Designing a minibinder against a YopX family protein

The starting design is a 68-residue minibinder that lays its first strand along a strand of the target, a YopX family protein from Paenibacillus oleatilyticus.

Target sequence: MRDYKFRGRRVDNNEWVYGNVLQTGYGTYIIPYQEYAGRLPQIKVHPETVGQYTGLRDSKRTKEYPNGQEIYGGDIFPPGTRTRGEVQIVCYDLELAKYKSVPLSLYNSNAGDGGWTGYSLNPYSEVIGNVWEHPHLLEEAKSQ

Starting design: SLLGPNVVEALLQLRNPNGNIVRMSVYAERASEDSPWRIQQEIEGADEDEVARIVEFLRRLVESVRPQ

In silico complex, binder last:
């Protein structure tokens, strides 16, 4: 079962906020977790930046990340042998109800259609960024 | 995420005082901005004595939705 753990970039300062998600016709909001049920702040976020925790952590092992970084939708993995030098984007495949690692070329050709051609998500690499903070990682190779 | 003014969706987790995680999903719709909300909800992990409180909390959450 998927965790209900989301992130989004606040409309007021573009900082990440983490928590529950509320989607309405007037806006998309993240509700930060509280230990006690009370009034919960609703923080308006850019809806296109909303990503869900995949339930997997990457292979990073540092004092800051002793168990790896949490992998979210929209995260970017570095190029690997399977992707022939392309970065991979974490995307949710609605048709298969699972997260996939989608090479950049396939991400660009199929963005947002609900189904994704790509690989099963493989946590044996390290997240190097996300599509919102690191758009330069999504630039296509120049032809020569 | 082309929700109209008459639809609400929410996915929430709350830690109750016992330390257990309660998961909730909400889909709500109404015929117009002047109509009452029809709320469909799933609540998982709640103790029996918490369900009424959680249903009321979710109702208030949905009813808080209004134009900015």
């Amino acid at each position: 079962m998927r965790d209900y753990k989301f992130r989004g970039r606040r409309v007021d300062n573009n900082e990440w906020v983490y928590g529950n998600v509320l989607q309405t016709g007037y806006g998309t909001y993240i509700i930060p977790y509280q230990e006690y049920a009370g009034r919960l702040p609703q923080i308006k976020v850019h809806p296109e930046t909303v990503g869900q925790y995949t339930g997997l952590r990457d292979s990073k092992r540092t004092k800051e990340y002793p168990n790896g970084q949490e992998i979210y939708g929209g995260d970017i993995f570095p190029p690997g042998t399977r992707t022939r030098g392309e970065v991979q984007i974490v995307c949710y495949d609605l048709e298969l109800a699972k997260y996939k690692s989608v090479p950049l070329s396939l991400y660009n050709s199929n963005a947002g259609d609900g189904g994704w051609t790509g690989y099963s998500l493989n946590p044996y690499s390290e997240v190097i960024g996300n599509v919102w903070e690191h758009p330069h990682l999504l630039e296509e190779a120049k032809s020569q | 995420s082309l929700l109209g003014p008459n639809v609400v969706e929410a996915l929430l987790q709350l830690r109750n005082p016992n330390g257990n995680i309660v998961r909730m999903s909400v889909y709500a719709e109404r015929a117009s901005e002047d109509s009452p909300w029809r709320i469909q909800q799933e609540i998982e992990g709640a103790d029996e004595d918490e369900v009424a409180r959680i249903v009321e909390f979710l109702r208030r959450l949905v009813e808080s939705v209004r134009p900015q």

Binder E9 and L11 pair through their backbones with target Q23 and V21, and L11 also packs against target Y4, F6 and V21. Binder Q13 hydrogen-bonds to the backbone of target Y4. The binder's terminal loops gather around target T24 to Y26, while its helix rests F57 on target L40.

Structures and outcomes alike are computed rather than measured, with each effect drawn from a comparison of modelled interfaces. Every mutant changes the binder and is compared with the parent, the best design so far.

1. What does L14V+S64T do? Predicted affinity stays about the same, so the parent is kept. On the first strand, L14 only grazes target L40, whereas V14 packs against target Q34 and Y36. In the helix, T64 turns a faint contact with target Q42 into a hydrogen bond. Binder R23 also reaches target M1, but binder R30 loses its bond to target Y26, which may offset the gains.

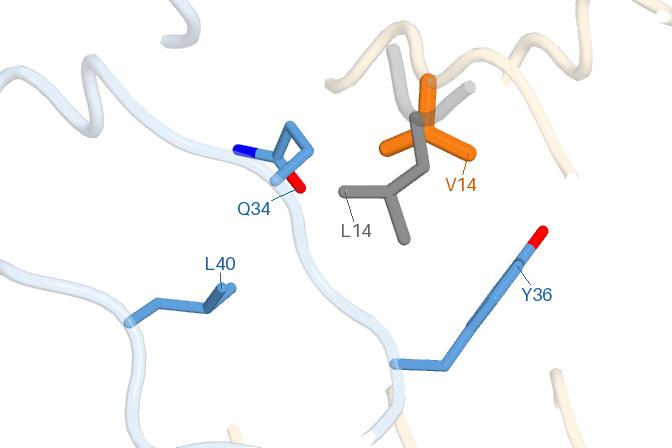
L14V with target Q34, Y36 and L40, showing the old side chain in gray, the new one in orange and target residues in blue. Each close-up shows one of several predicted models, with close polar atoms joined by dashes; the description keeps to bonds found in a majority of the models.

2. How does E9R+F57Y fare? Predicted affinity increases, and this mutant becomes the parent. R9 keeps the backbone bond to target Q23, and Y57 packs on target L40 as F57 did, so the contacts do not explain the gain. Replacing a negative charge with a positive one could matter, but neither change is tested alone.

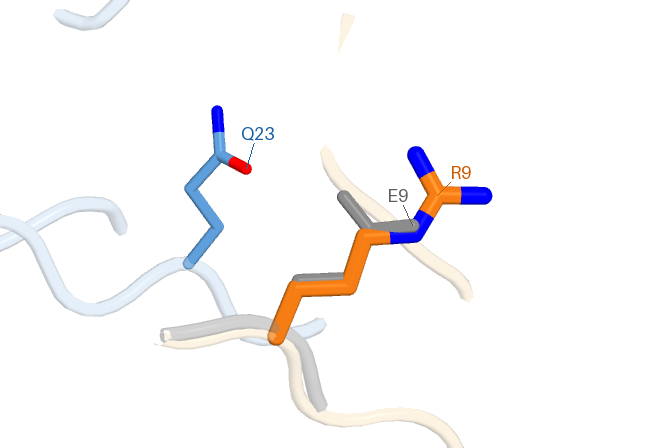
E9R beside target Q23.

3. What comes of G4L+L14S? The predicted effect is neutral, and the parent stays. In the N-terminal loop, L4 gives up glycine's backbone bond to target G25. S14 drops leucine's light contacts with target N20, Q34 and L40, while binder Q13 gains packing on target D3. Neither the bond nor the leucine appears essential.

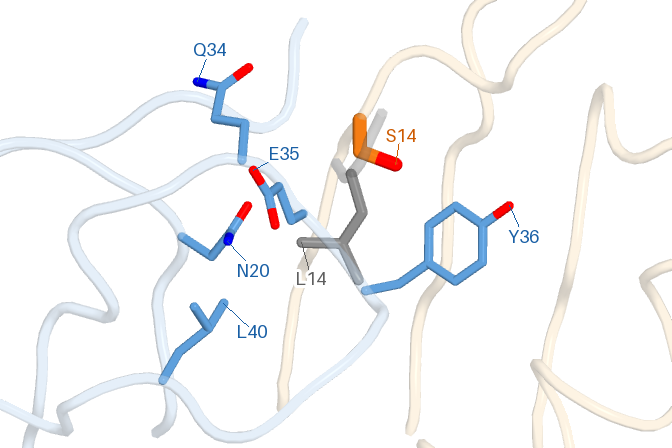
L14S with target N20, Q34, E35, Y36 and L40.

4. What happens with Q13L+R53S+R66P? Predicted affinity decreases sharply. L13 packs on target D3 and Y33 and keeps its backbone bond to target N20, but loses both the packing and the hydrogen bond with target Y4. Position 53 stays off the target, position 66 still skims target Y26, and binder L2 leaves target G27. The missing glutamine amide is a plausible cause, though the other changes could contribute.

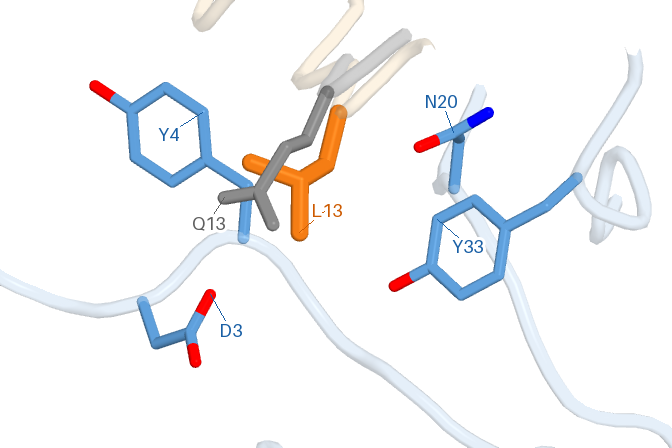
Q13L with target D3, Y4, N20 and Y33.

5. How does R9Y+M24W compare? The calculation strongly disfavors it. Y9 keeps the backbone bond to target Q23 and adds packing there, while W24, on the second strand, is as peripheral to target Y4 as methionine was. Binder E44 gains target M1, and binder L2 loses target G27. These shifts hardly explain the drop; the lost positive charge or the added bulk may be responsible.

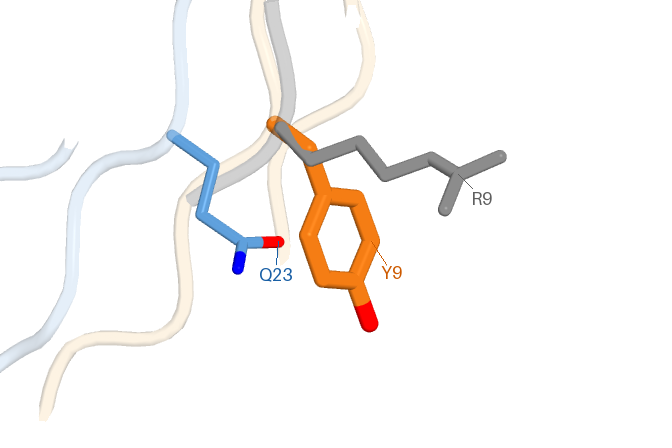
R9Y beside target Q23.

6. What is the effect of L3R+L11I? It is expected to hurt considerably. L3 packs on target Q23 and T24, but R3 merely brushes target G25, and binder L2 slips off target G27. I11 preserves leucine's contacts with target Y4, F6 and V21. The likelier culprit is therefore the loss of hydrophobic packing in the N-terminal loop.

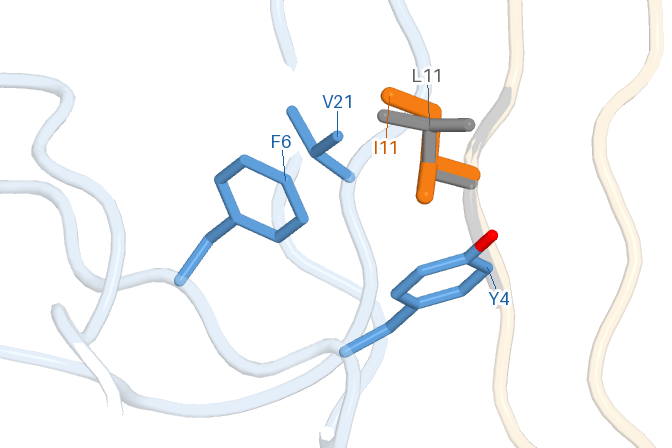
L11I with target Y4, F6 and V21.

7. Where does L12I+E44S+L61E lead? The predicted effect is strongly negative. I12 still packs on target N20, and S44 loses only a faint contact with target M1. In the helix, L61 lies loosely against target L22, I31 and Q42, while E61 makes a salt bridge with target R39 and a hydrogen bond to target Q42. Binder L14 gains target Y36. Placing a charge beside hydrophobic residues may cost more than the new contacts return.

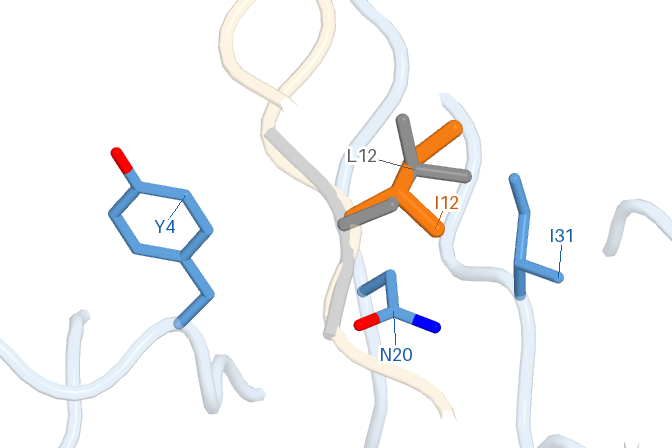
L12I with target Y4, N20 and I31.

8. What about V8Q+Q13N? This mutant is far inferior by the score. Q8 packs on target T24 as valine did, and N13 retains the bonds to target Y4 and N20 while adding packing on target Y33. Binder L14 gains target Y36. The contacts offer no clear explanation, although valine generally suits a strand better than glutamine, and the shorter asparagine might strain to make the same bond.

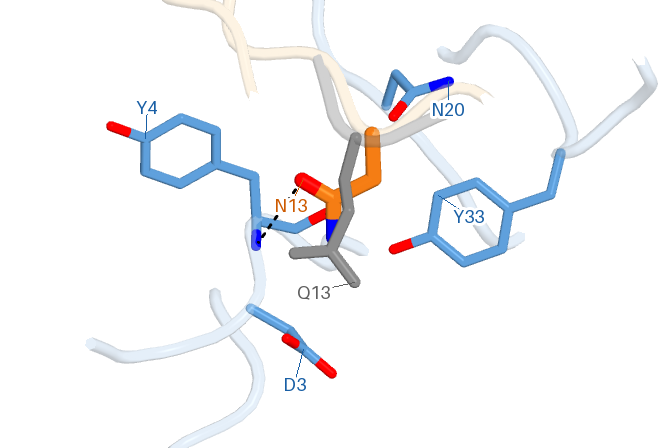
Q13N with target D3, Y4, N20 and Y33.

9. What follows from L11R+L14Y? The calculation favors it, making it the new parent. R11 keeps the backbone pairing and the packing on target Y4, F6 and V21, and adds a hydrogen bond to target Q23, despite the like charge of target R2 nearby. Arginine's long hydrocarbon stem can stand in for leucine while its tip reaches a polar partner. Y14 trades light contacts for packing on target Y36. Binder S25 and L61 also settle against target Y4 and L22, respectively, so the credit may be shared.

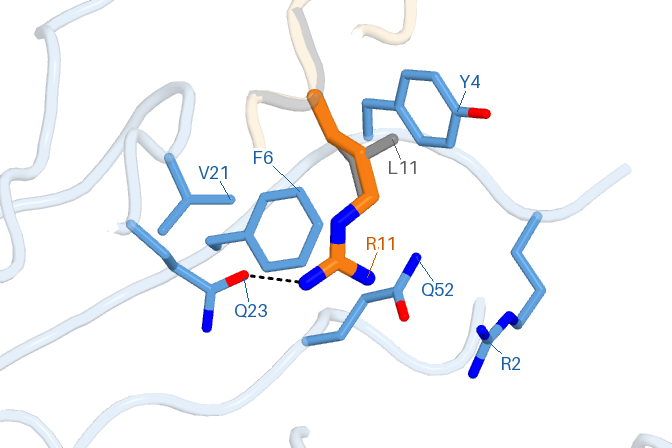
L11R with target R2, Y4, F6, V21, Q23 and Q52.

10. How does S64T+P67F turn out? Predicted affinity falls steeply. In the C-terminal loop, P67 packs on target Y26, whereas F67 finds no steady partner. T64 loses serine's slight contact with target Q42. Binder L3 gains a backbone bond to target G25, but binder L2 leaves target P47. Since S64T appears in the neutral first mutant, suspicion falls on losing proline, whose rigid ring stacks well against tyrosine.

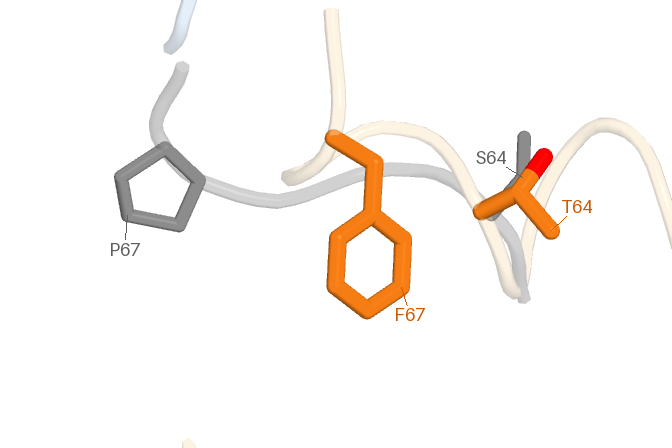
P67F and S64T, with the old binder laid onto the new pose and no target residue close enough to draw.

11. What does V51E+I54N change? Predicted affinity is essentially unchanged, and the parent is retained. Neither helix position makes steady contact with the target before or after, which probably explains why polar side chains are tolerated.

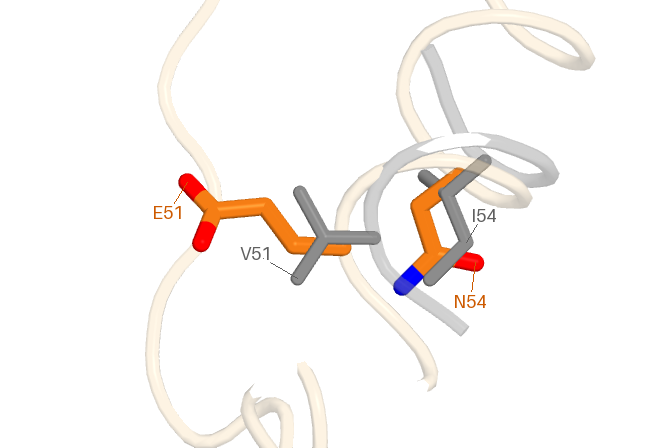
I54N and V51E, with no target residue close enough to draw.

12. How does G4P+E48P+Y57F perform? The predicted effect is positive, and all three changes carry forward. P4 gives up the backbone bond to target G25, but binder L2 gains packing on target Y26. P48 stays off the target. The restored F57 packs on target L40, which Y57 only grazes in the parent. Better packing or stiffening by proline could each help. Returning to phenylalanine also hints that E9R drives the second mutant's gain.

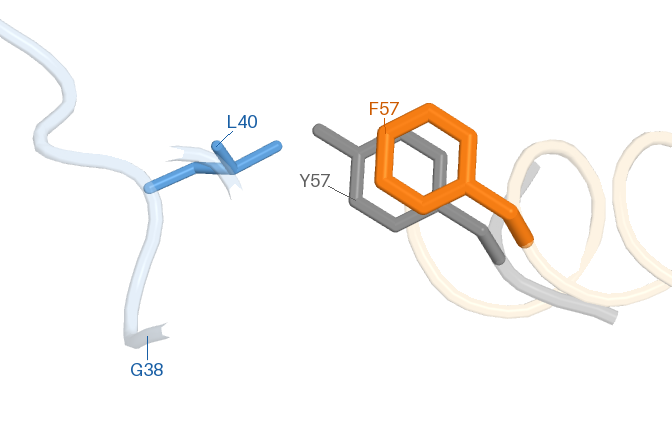
Y57F with target G38 and L40.

13. What results from S1Q+R11L+E42A? It is expected to hurt. L11 keeps the packing and backbone pairing but cannot make arginine's hydrogen bond to target Q23. Binder S25 loses target Y4, although binder R30 bonds to target Y26. Q1 remains marginal near target P47 and E48, and binder position 42 stays out of contact. This supports a role for R11 without isolating it.

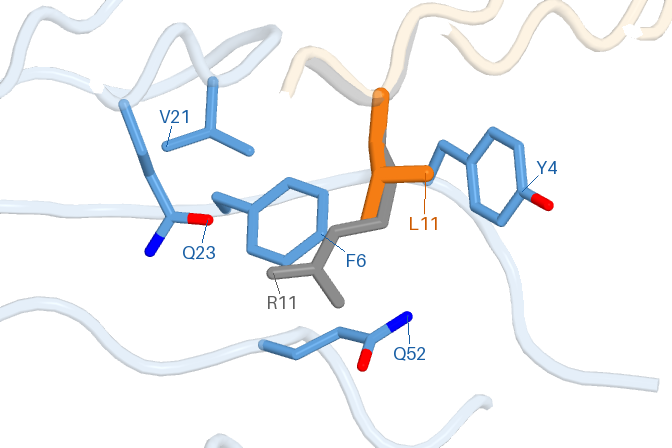
R11L with target Y4, F6, V21, Q23 and Q52.

14. Where does L3G+S64K land? Predicted affinity decreases. G3 loses leucine's packing on target Q23 and T24 and the backbone bond to T24. Binder L2 also comes away from target G25, Y26 and G27, though binder V7 gains a backbone bond to G25. Position 64 has no steady contact either way. As in the sixth mutant, L3 appears to anchor its loop.

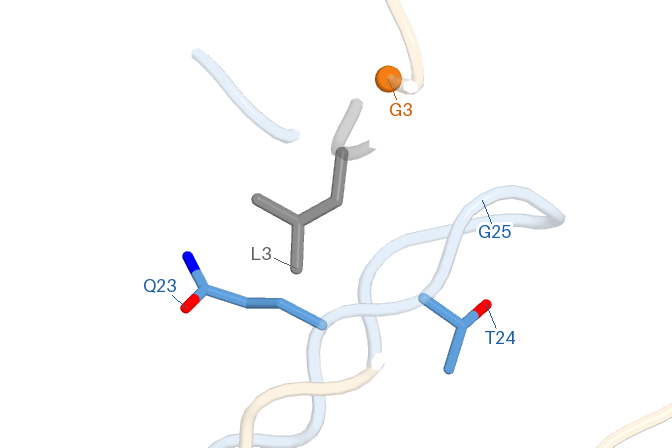
L3G with target Q23, T24 and G25.

15. How does L12I+Q13M+F57I measure up? It is inferior by the score. M13 still packs on target Y4 but loses the hydrogen bond to its backbone and the packing on target Y33. Binder R23 loses its bond to the backbone of target R2. I12 keeps target N20, I57 packs on target A37 and L40, and binder Y14 and L61 gain target Y36 and L40, respectively. The extra packing apparently fails to replace the polar contacts.

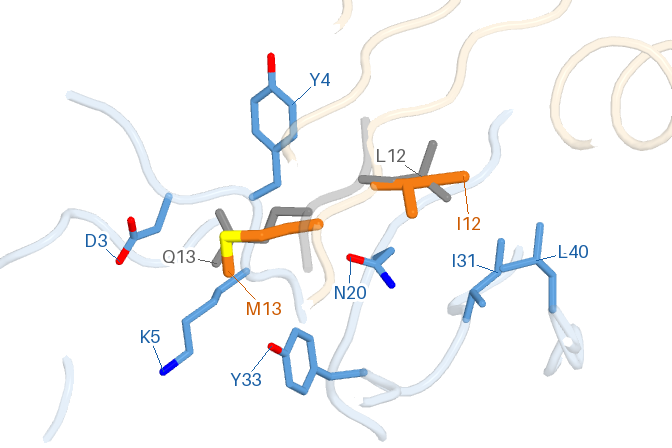
Q13M and L12I with target D3, Y4, K5, N20, I31, Y33 and L40.

16. What does V8L+A10F bring? The predicted effect is heavily negative. In the parent, V8 and A10 pack on target T24 and L22, but the mutant cannot be placed on the target with confidence, so its contacts are unknown. Larger side chains may crowd the paired strands.

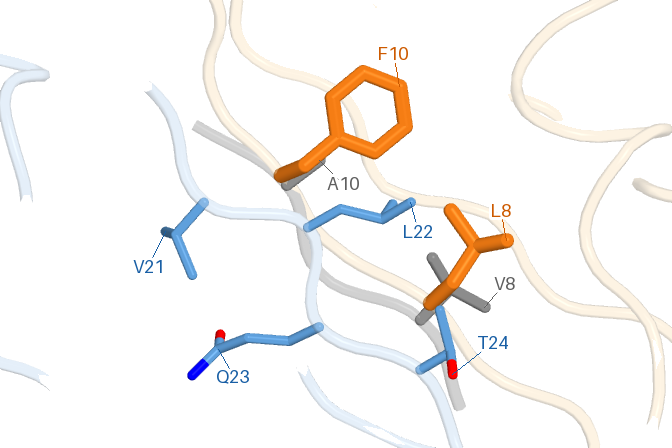
V8L and A10F with target V21, L22, Q23 and T24.

The best design overall is the twelfth mutant, which differs from the start by G4P+E9R+L11R+L14Y+E48P. Its modelled interface is confident, and its predicted affinity is far higher.

Final design: SLLPPNVVRARLQYRNPNGNIVRMSVYAERASEDSPWRIQQEIEGADPDEVARIVEFLRRLVESVRPQ

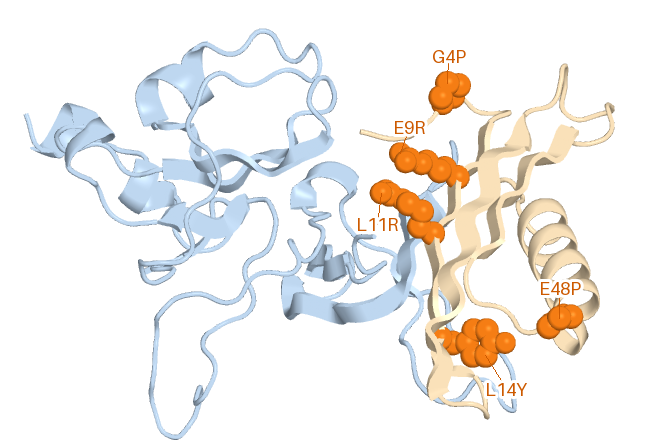
The final complex, with the target pale blue, the binder pale orange and side chains that differ from the start as orange spheres.

What does this target want from a binder? Because the changes come in groups, single-position preferences are inferences. The predictions favor a strand paired with target V21 to Q23, with compact V8 and A10, arginine at 9 and leucine at 12. Binder position 11 suits a long side chain with a polar tip, packing on target Y4, F6 and V21 while bonding to Q23. Position 13 suits glutamine, whose amide reaches the backbone of target Y4, and binder R23 supports it with a salt bridge to target D3.

Around target T24 to G27, the predictions favor hydrophobic packing from binder L2, L3, V65 and P67. In the helix, F57 and L61 supply nonpolar partners for target L40 and L22. Binder positions 4, 14, 51 and 54 look more forgiving. The calculations disfavor mutants that enlarge positions 8 and 10 together, replace L3, Q13 or P67, or put a negative charge at 61, even when new contacts appear.